Student: An arginine, long and positively charged, sits on a strand of our target, acylphosphatase from Hydrogenothermaceae. The binder is a nanobody.

Target sequence: MQLHIIFAGRVQGVGFRKFVKKVANQMNVRGFVRNLPDGTVEVLAEADEETLKNFFQAIENGPPLASVNGIRYEFLEKEGGFDEFKIEY

Starting binder: DVQLVESGGGLVQPGGSLRLSCAASGFTVRTYGMGWFRQAPGKEREFIGAILPNDDNPFYAVSVKGRFTISRDNSKNTLYLQMNSLRPEDTAVYYCAAGEGYSILEEGYQYWGQGTLVTVSS

Predicted starting complex, target first:
Amino acid sequence: MQLHIIFAGRVQGVGFRKFVKKVANQMNVRGFVRNLPDGTVEVLAEADEETLKNFFQAIENGPPLASVNGIRYEFLEKEGGFDEFKIEY
Amino acid sequence: DVQLVESGGGLVQPGGSLRLSCAASGFTVRTYGMGWFRQAPGKEREFIGAILPNDDNPFYAVSVKGRFTISRDNSKNTLYLQMNSLRPEDTAVYYCAAGEGYSILEEGYQYWGQGTLVTVSS
């Protein structure tokens, strides 16, 4: 299963991507995180559904310097596609 | 002449539901960024959620994700906020806002309604 998230707010330049990668590695979540040109942060995560729900809860407020104002997200019934969690540029 | 008029507020029990409406005039709701904010007594105004121009996938504050749903009805030129699983801490005046940009931040909205009161209490 995949989870697609867009974080909006003060989310770039605050260590958000490194924070997400650290949590993903701790929880064995695959996928990527990247900054988007509109100032948001995109996460695509792949794991079982229970792991994805716990992962989402762990990252939803971002790192200490971030201020997450809004989140959009979608659970996707997809499998395969990622072997690790990477920061994408 | 742009106007936003909120309605649907009232008294509701914890665990209950309400649907707020924001009737818009002077612009087309589909082509504007629109959002919901709330302000409880003695607190700063809080972002609830927003929908971007020509987009059907809203953003939500962490505090309301999974409980609140934003939608538009273009035929009625109206924005909705469906509130489910209401809690006493959801008690506030709820405001509708609109702006031409793609920001969901409060400063990105040029037009505001006068608000509708929601009270969640037993």

How do they meet?

Tutor: All structures and binding effects here are computed guesses, presumably reasonable but not measured. Numbering is sequential along each chain, not by antibody convention. Your arginine, target Arg72, meets Asp55 and Asn57 in the binder's CDR2 loop, while binder Phe59 lies across neighbouring target strands. From the binder's framework, Tyr60 pairs backbones with target Ile71, and Lys65 forms a salt bridge with target Glu60. Each trial makes swaps in the reference, the best binder so far.

Student: With p.Leu105Gly in CDR3, is the binder predicted to become less sticky?

Tutor: No, about equally sticky, so the reference stays. Leu105 only grazes target Asn69, and glycine makes no lasting contact. The leucine apparently contributes little.

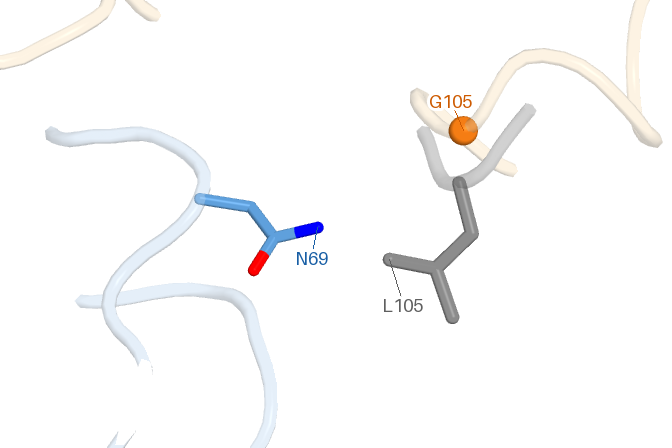
The p.Leu105Gly swap near target Asn69, with the old side chain gray, the new one orange and target residues blue. Throughout, dashed lines are the polar contacts of just the one model drawn; some don't hold up in repeat predictions, and the text doesn't count them.

Student: Is p.Phe59Ile in CDR2 predicted to strengthen or weaken binding?

Tutor: To weaken it greatly. Phe59 rests against target Ile6, Ala8, Gly70, Ile71 and Arg72, whereas the variant cannot be placed reliably. Isoleucine is also hydrophobic, but probably cannot cover that patch as a flat ring does.

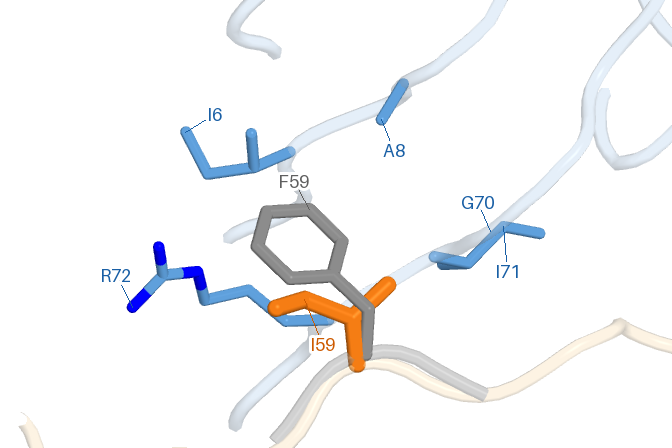
The p.Phe59Ile swap laid onto the reference pose, with target Ile6, Ala8 and Gly70 to Arg72.

Student: Label p.Pro58Met in CDR2, with p.Ile104Val and p.Leu105Gln in CDR3, as gain, loss or neutral.

Tutor: A large predicted loss. In the reference, Pro58 skims target Ile71 and Arg72, Ile104 leans on target Ala8, and Leu105 grazes target Asn69. The variant has no trustworthy placement, and no single swap can be blamed.

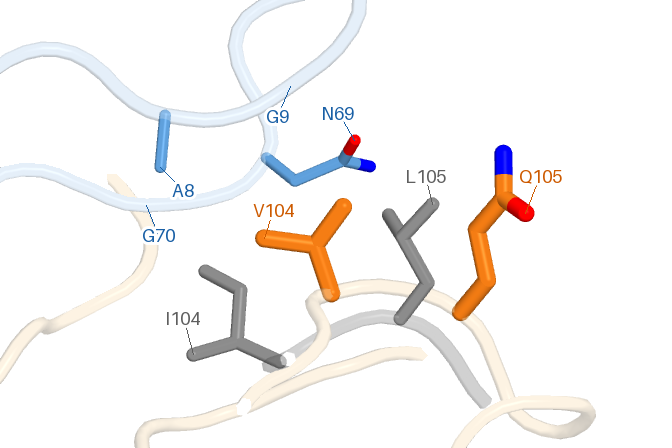
The p.Ile104Val and p.Leu105Gln swaps laid onto the reference pose, with target Ala8, Gly9, Asn69 and Gly70.

Student: Does p.Asn57Asp in CDR2 make the binder less sticky?

Tutor: Yes, it is predicted to. Both residues lie against target Arg72 and form a backbone hydrogen bond with it, and aspartate adds a salt bridge. The contacts don't explain the loss, though stripping water from another charge may cost more than the bridge returns.

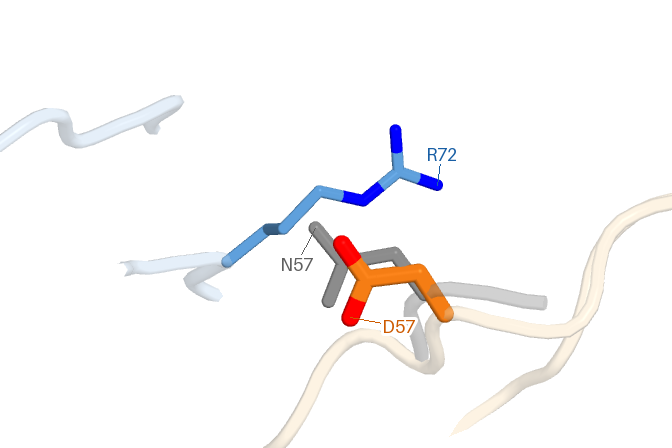
The p.Asn57Asp swap beside target Arg72.

Student: Should p.Leu105Thr strengthen or weaken binding?

Tutor: Neither; predicted binding stays about the same. The faint touch on target Asn69 disappears, while binder Lys65 settles against target Glu60. The swap is not kept.

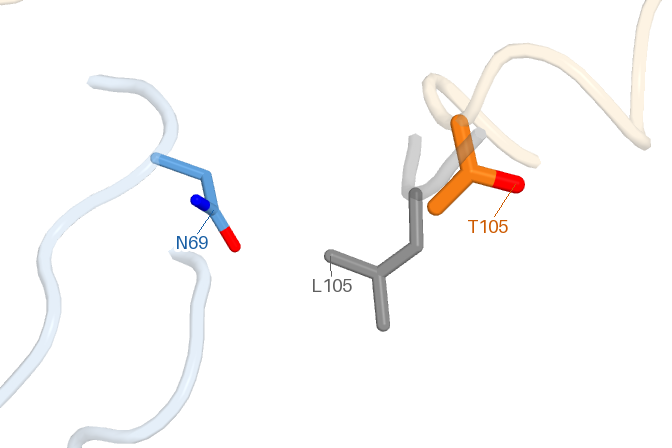
The p.Leu105Thr swap near target Asn69.

Student: Is p.Phe59Leu a gain, a loss or neutral?

Tutor: A large predicted loss. The ring's packing across the target strands gives way to an uncertain pose. Leucine branches differently from isoleucine yet also fares badly, suggesting that greasiness alone is insufficient.

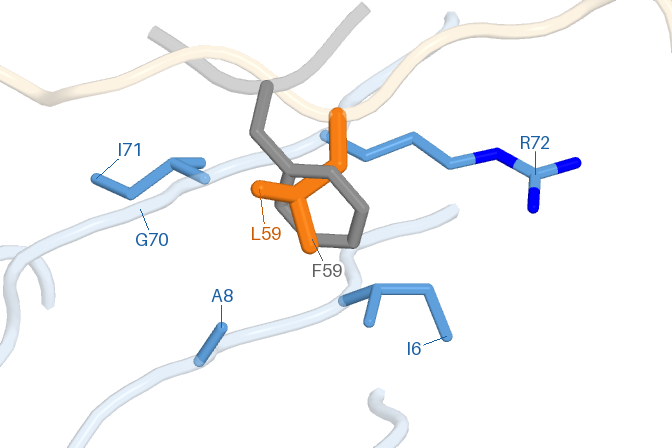
The p.Phe59Leu swap with target Ile6, Ala8 and Gly70 to Arg72.

Student: With p.Asp55Ser in CDR2, is the binder less sticky?

Tutor: Yes, in the prediction. Asp55 forms a salt bridge with target Arg72, which the short, neutral serine hardly reaches. Negative charge seems useful here.

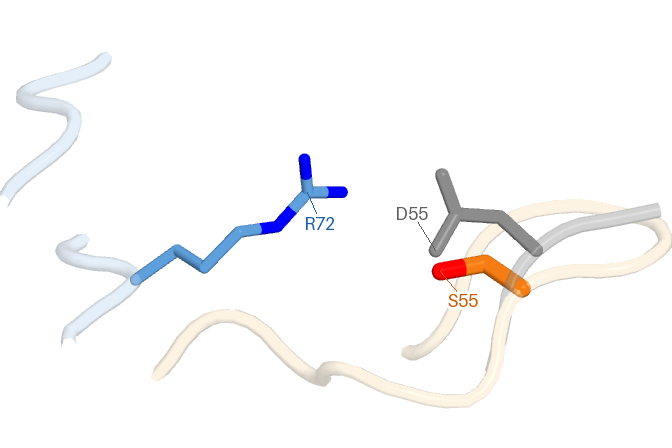
The p.Asp55Ser swap beside target Arg72.

Student: Do p.Arg30Ser in CDR1, p.Asn57Gly in CDR2 and p.Ser103Asn in CDR3 together strengthen or weaken binding?

Tutor: They are predicted to weaken it. Binder positions 30 and 103 make no lasting contact before or after. Gly57 loses asparagine's hydrogen bond and most of its contact with target Arg72, whose salt bridge shifts from binder Asp55 to Asp56. Position 57 is a plausible cause, but it isn't isolated.

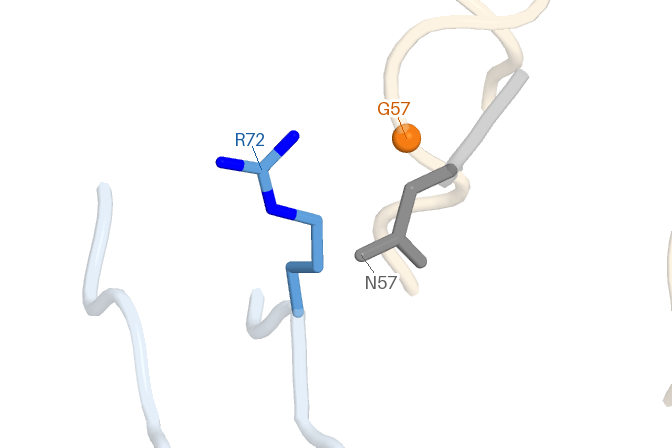
The p.Asn57Gly swap beside target Arg72.

Student: How would you label p.Pro58Val?

Tutor: A large predicted loss. Proline only skims target Ile71 and Arg72, so contacts don't explain why the variant lacks a reliable pose. Proline restricts the backbone and may hold its CDR2 neighbours in place.

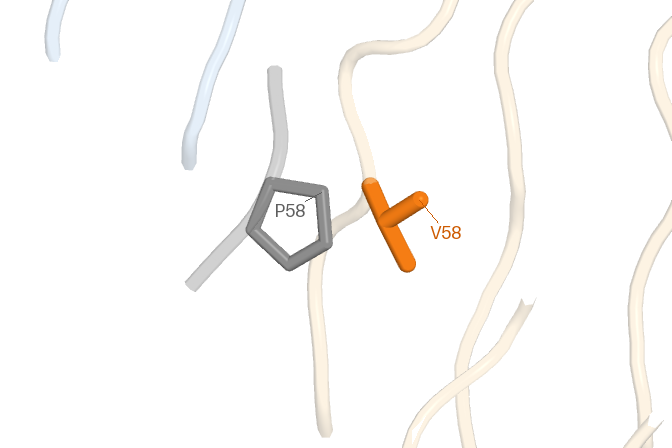
The p.Pro58Val swap, with no target residue close enough to draw.

Student: Does p.Leu52Glu in CDR2 reduce stickiness?

Tutor: Yes, predicted binding drops sharply. Leu52 only brushes target Arg72, and the glutamate variant finds no convincing placement. Perhaps the leucine supports the loop in a way a charged residue cannot.

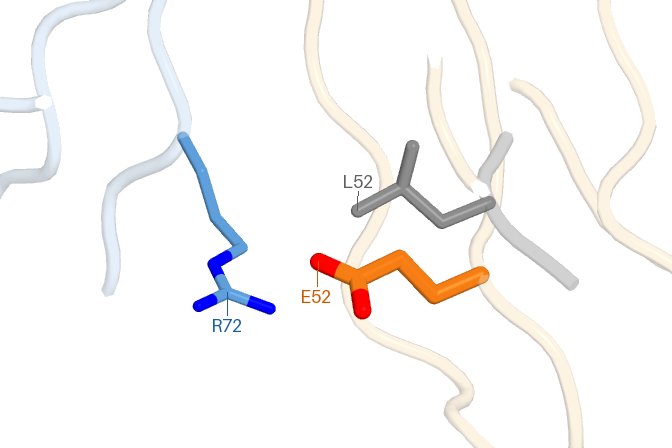
The p.Leu52Glu swap near target Arg72.

Student: Is p.Asn57Leu expected to strengthen or weaken binding?

Tutor: It is expected to strengthen it, and this becomes the reference. Leucine keeps the packing and backbone hydrogen bond with target Arg72, and binder Lys65 gains packing against target Glu60. Arginine has a hydrocarbon stem below its charged tip, which may suit leucine better than asparagine, aspartate or glycine.

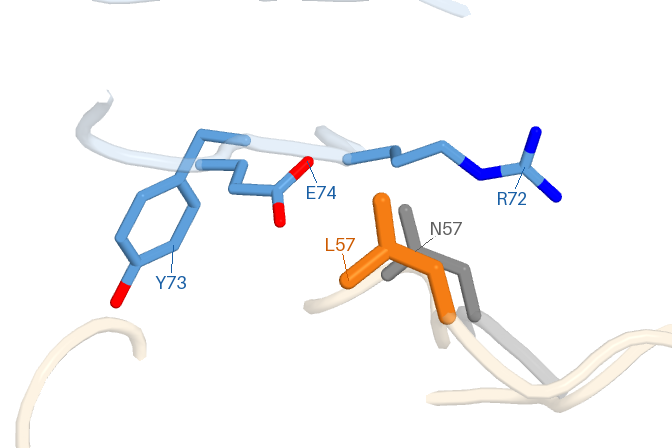
The p.Asn57Leu swap with target Arg72, Tyr73 and Glu74.

Student: Gain, loss or neutral for p.Leu52Ile, p.Leu57Asn and p.Leu105His together?

Tutor: A large predicted loss. With the pose uncertain, nothing dependable replaces Leu57's hold on target Arg72, or the light touches of Leu52 there and Leu105 on target Asn69. Asn57 allows a clear pose in the starting binder, so that reversal alone seems an incomplete explanation.

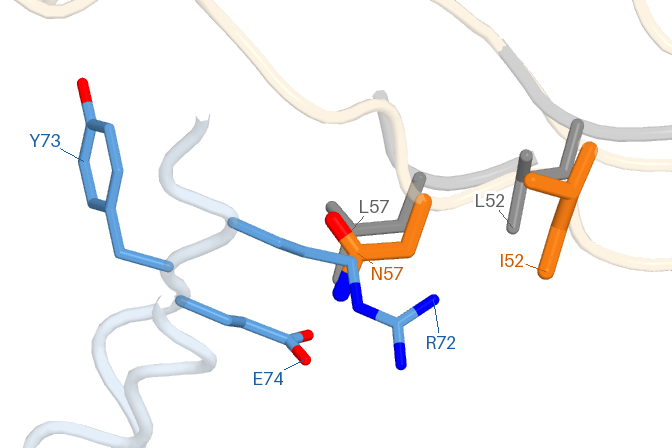
The p.Leu57Asn and p.Leu52Ile swaps with target Arg72, Tyr73 and Glu74.

Student: Is the binder less sticky with p.Ile104Gln in CDR3?

Tutor: Yes, much less, as modelled. In this reference Ile104 just brushes target Ala8 and Gly70, yet glutamine leaves the placement unresolved. Such slight contacts don't explain that; the isoleucine may support hydrophobic packing within the binder.

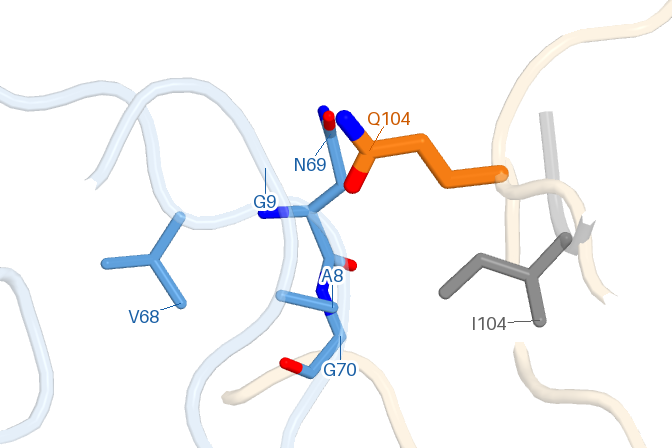
The p.Ile104Gln swap laid onto the reference pose, with target Ala8, Gly9 and Val68 to Gly70.

Student: Do p.Leu57Tyr, p.Phe59Val and p.Leu105Asp strengthen or weaken binding?

Tutor: They are predicted to weaken it greatly. The old residues meet target Arg72, the patch around Gly70 and, faintly, Asn69; the new ones cannot be placed with confidence. Losing the ring at 59 fits earlier losses, but the other swaps may contribute.

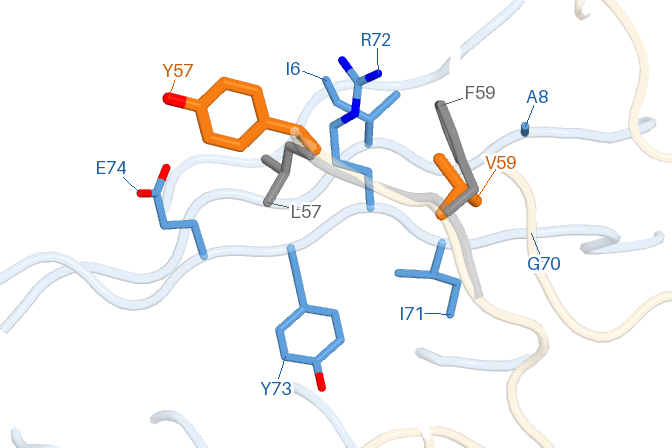
The p.Phe59Val and p.Leu57Tyr swaps laid onto the reference pose, with target Ile6, Ala8 and Gly70 to Glu74.

Student: Does p.Asp55Glu make the binder less sticky?

Tutor: No, it is predicted to be stickier, and Glu55 joins Leu57 in the reference. Both acids form a salt bridge with target Arg72. Glutamate's extra carbon may let the charges meet more comfortably.

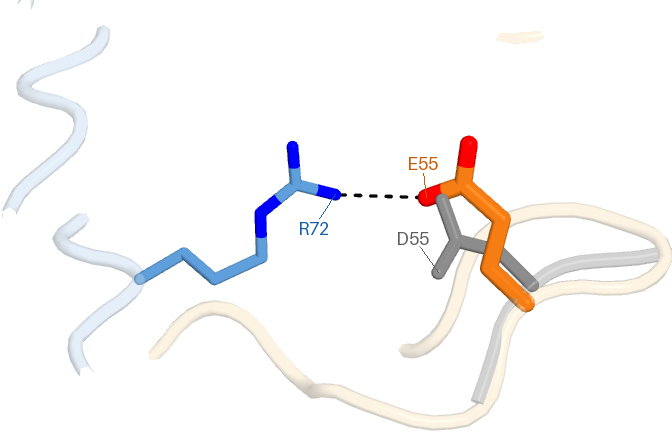
The p.Asp55Glu swap beside target Arg72.

Student: Does p.Phe59Trp, with p.Glu100Arg and p.Leu105His in CDR3, strengthen or weaken binding?

Tutor: The set is predicted to strengthen it, and all three enter the reference. Trp59 covers the same target residues as phenylalanine, with a broader ring system. His105 lies against target Asn69 and hydrogen-bonds to its backbone and side chain, where leucine only grazes. Position 100 has no lasting contact either way.

The framework contacts shift too. Binder Val62 trades target Ile71 for Val68, binder Lys65 reaches target Ile71, binder Gly66 gains a backbone hydrogen bond to target Tyr73, and binder Phe47 loses its packing against target Asn69. No swap can take sole credit.

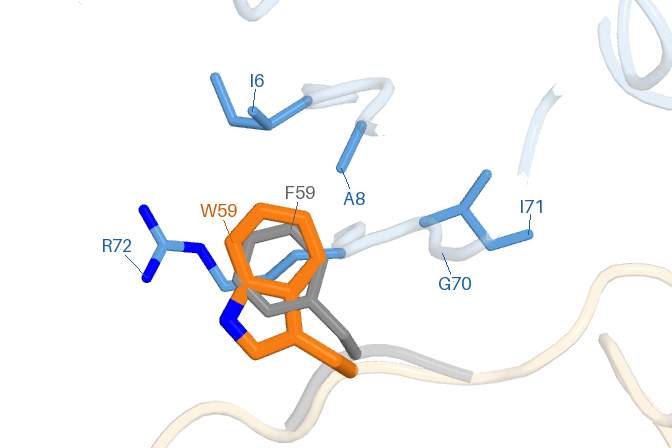
The p.Phe59Trp swap with target Ile6, Ala8 and Gly70 to Arg72.

Student: Label p.Trp59Ile as gain, loss or neutral.

Tutor: A large predicted loss. Tryptophan spans the target patch around Ala8 and Gly70, while the isoleucine variant has no dependable pose. Those small target residues probably leave a flat surface suited to a ring.

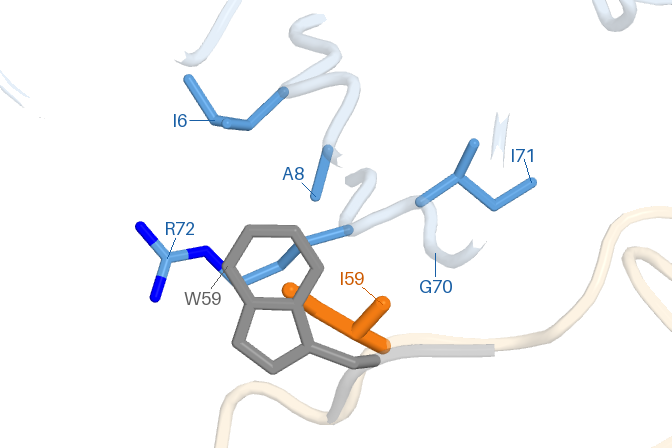
The p.Trp59Ile swap laid onto the reference pose, with target Ile6, Ala8 and Gly70 to Arg72.

Student: With p.Pro58Trp, does the binder become less sticky?

Tutor: Yes, far less, by prediction. Proline's contact with target Ile71 and Arg72 is marginal, yet the placement again becomes uncertain. As with valine, a disturbed loop shape is a reasonable inference.

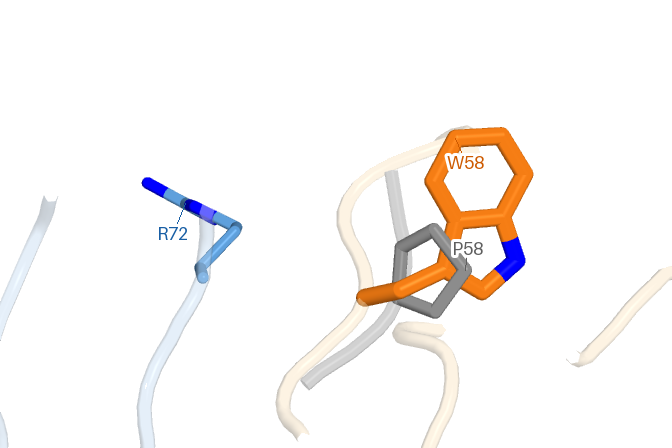
The p.Pro58Trp swap laid onto the reference pose, with target Arg72.

Student: Which design is best overall?

Tutor: The one carrying p.Asp55Glu, p.Asn57Leu, p.Phe59Trp, p.Glu100Arg and p.Leu105His. Its predicted binding is far better than the starting binder's, and its interface is modelled with confidence.

Final binder: DVQLVESGGGLVQPGGSLRLSCAASGFTVRTYGMGWFRQAPGKEREFIGAILPNEDLPWYAVSVKGRFTISRDNSKNTLYLQMNSLRPEDTAVYYCAAGRGYSIHEEGYQYWGQGTLVTVSS

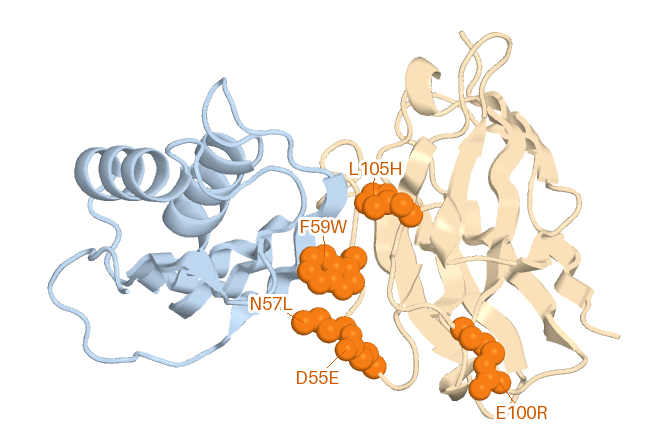
The whole final complex, with the target pale blue, the binder pale orange and side chains that differ from the start as orange spheres.

Student: So what does this target want from a binder?

Tutor: The predictions favor an aromatic ring at binder position 59, over target Ile6, Ala8 and Gly70 to Arg72. Around target Arg72, they favor an acid at 55, preferably glutamate, and leucine at 57, which also meets target Glu74 in the final design. Position 105 tolerates small residues, and histidine there can hydrogen-bond to target Asn69, though its separate benefit is unknown.

The binder's framework carries the rest, untested by swaps: Tyr60 and Gly66 hydrogen-bond along the target strand, Val62 rests against target Glu60 and Val68, and Lys65 pairs with that glutamate.

The predictions argue against aliphatic side chains at binder position 59, aspartate at 57 and serine at 55. They also favor keeping Pro58 and avoiding polar replacements for Leu52 and Ile104, however lightly these binder residues touch the target.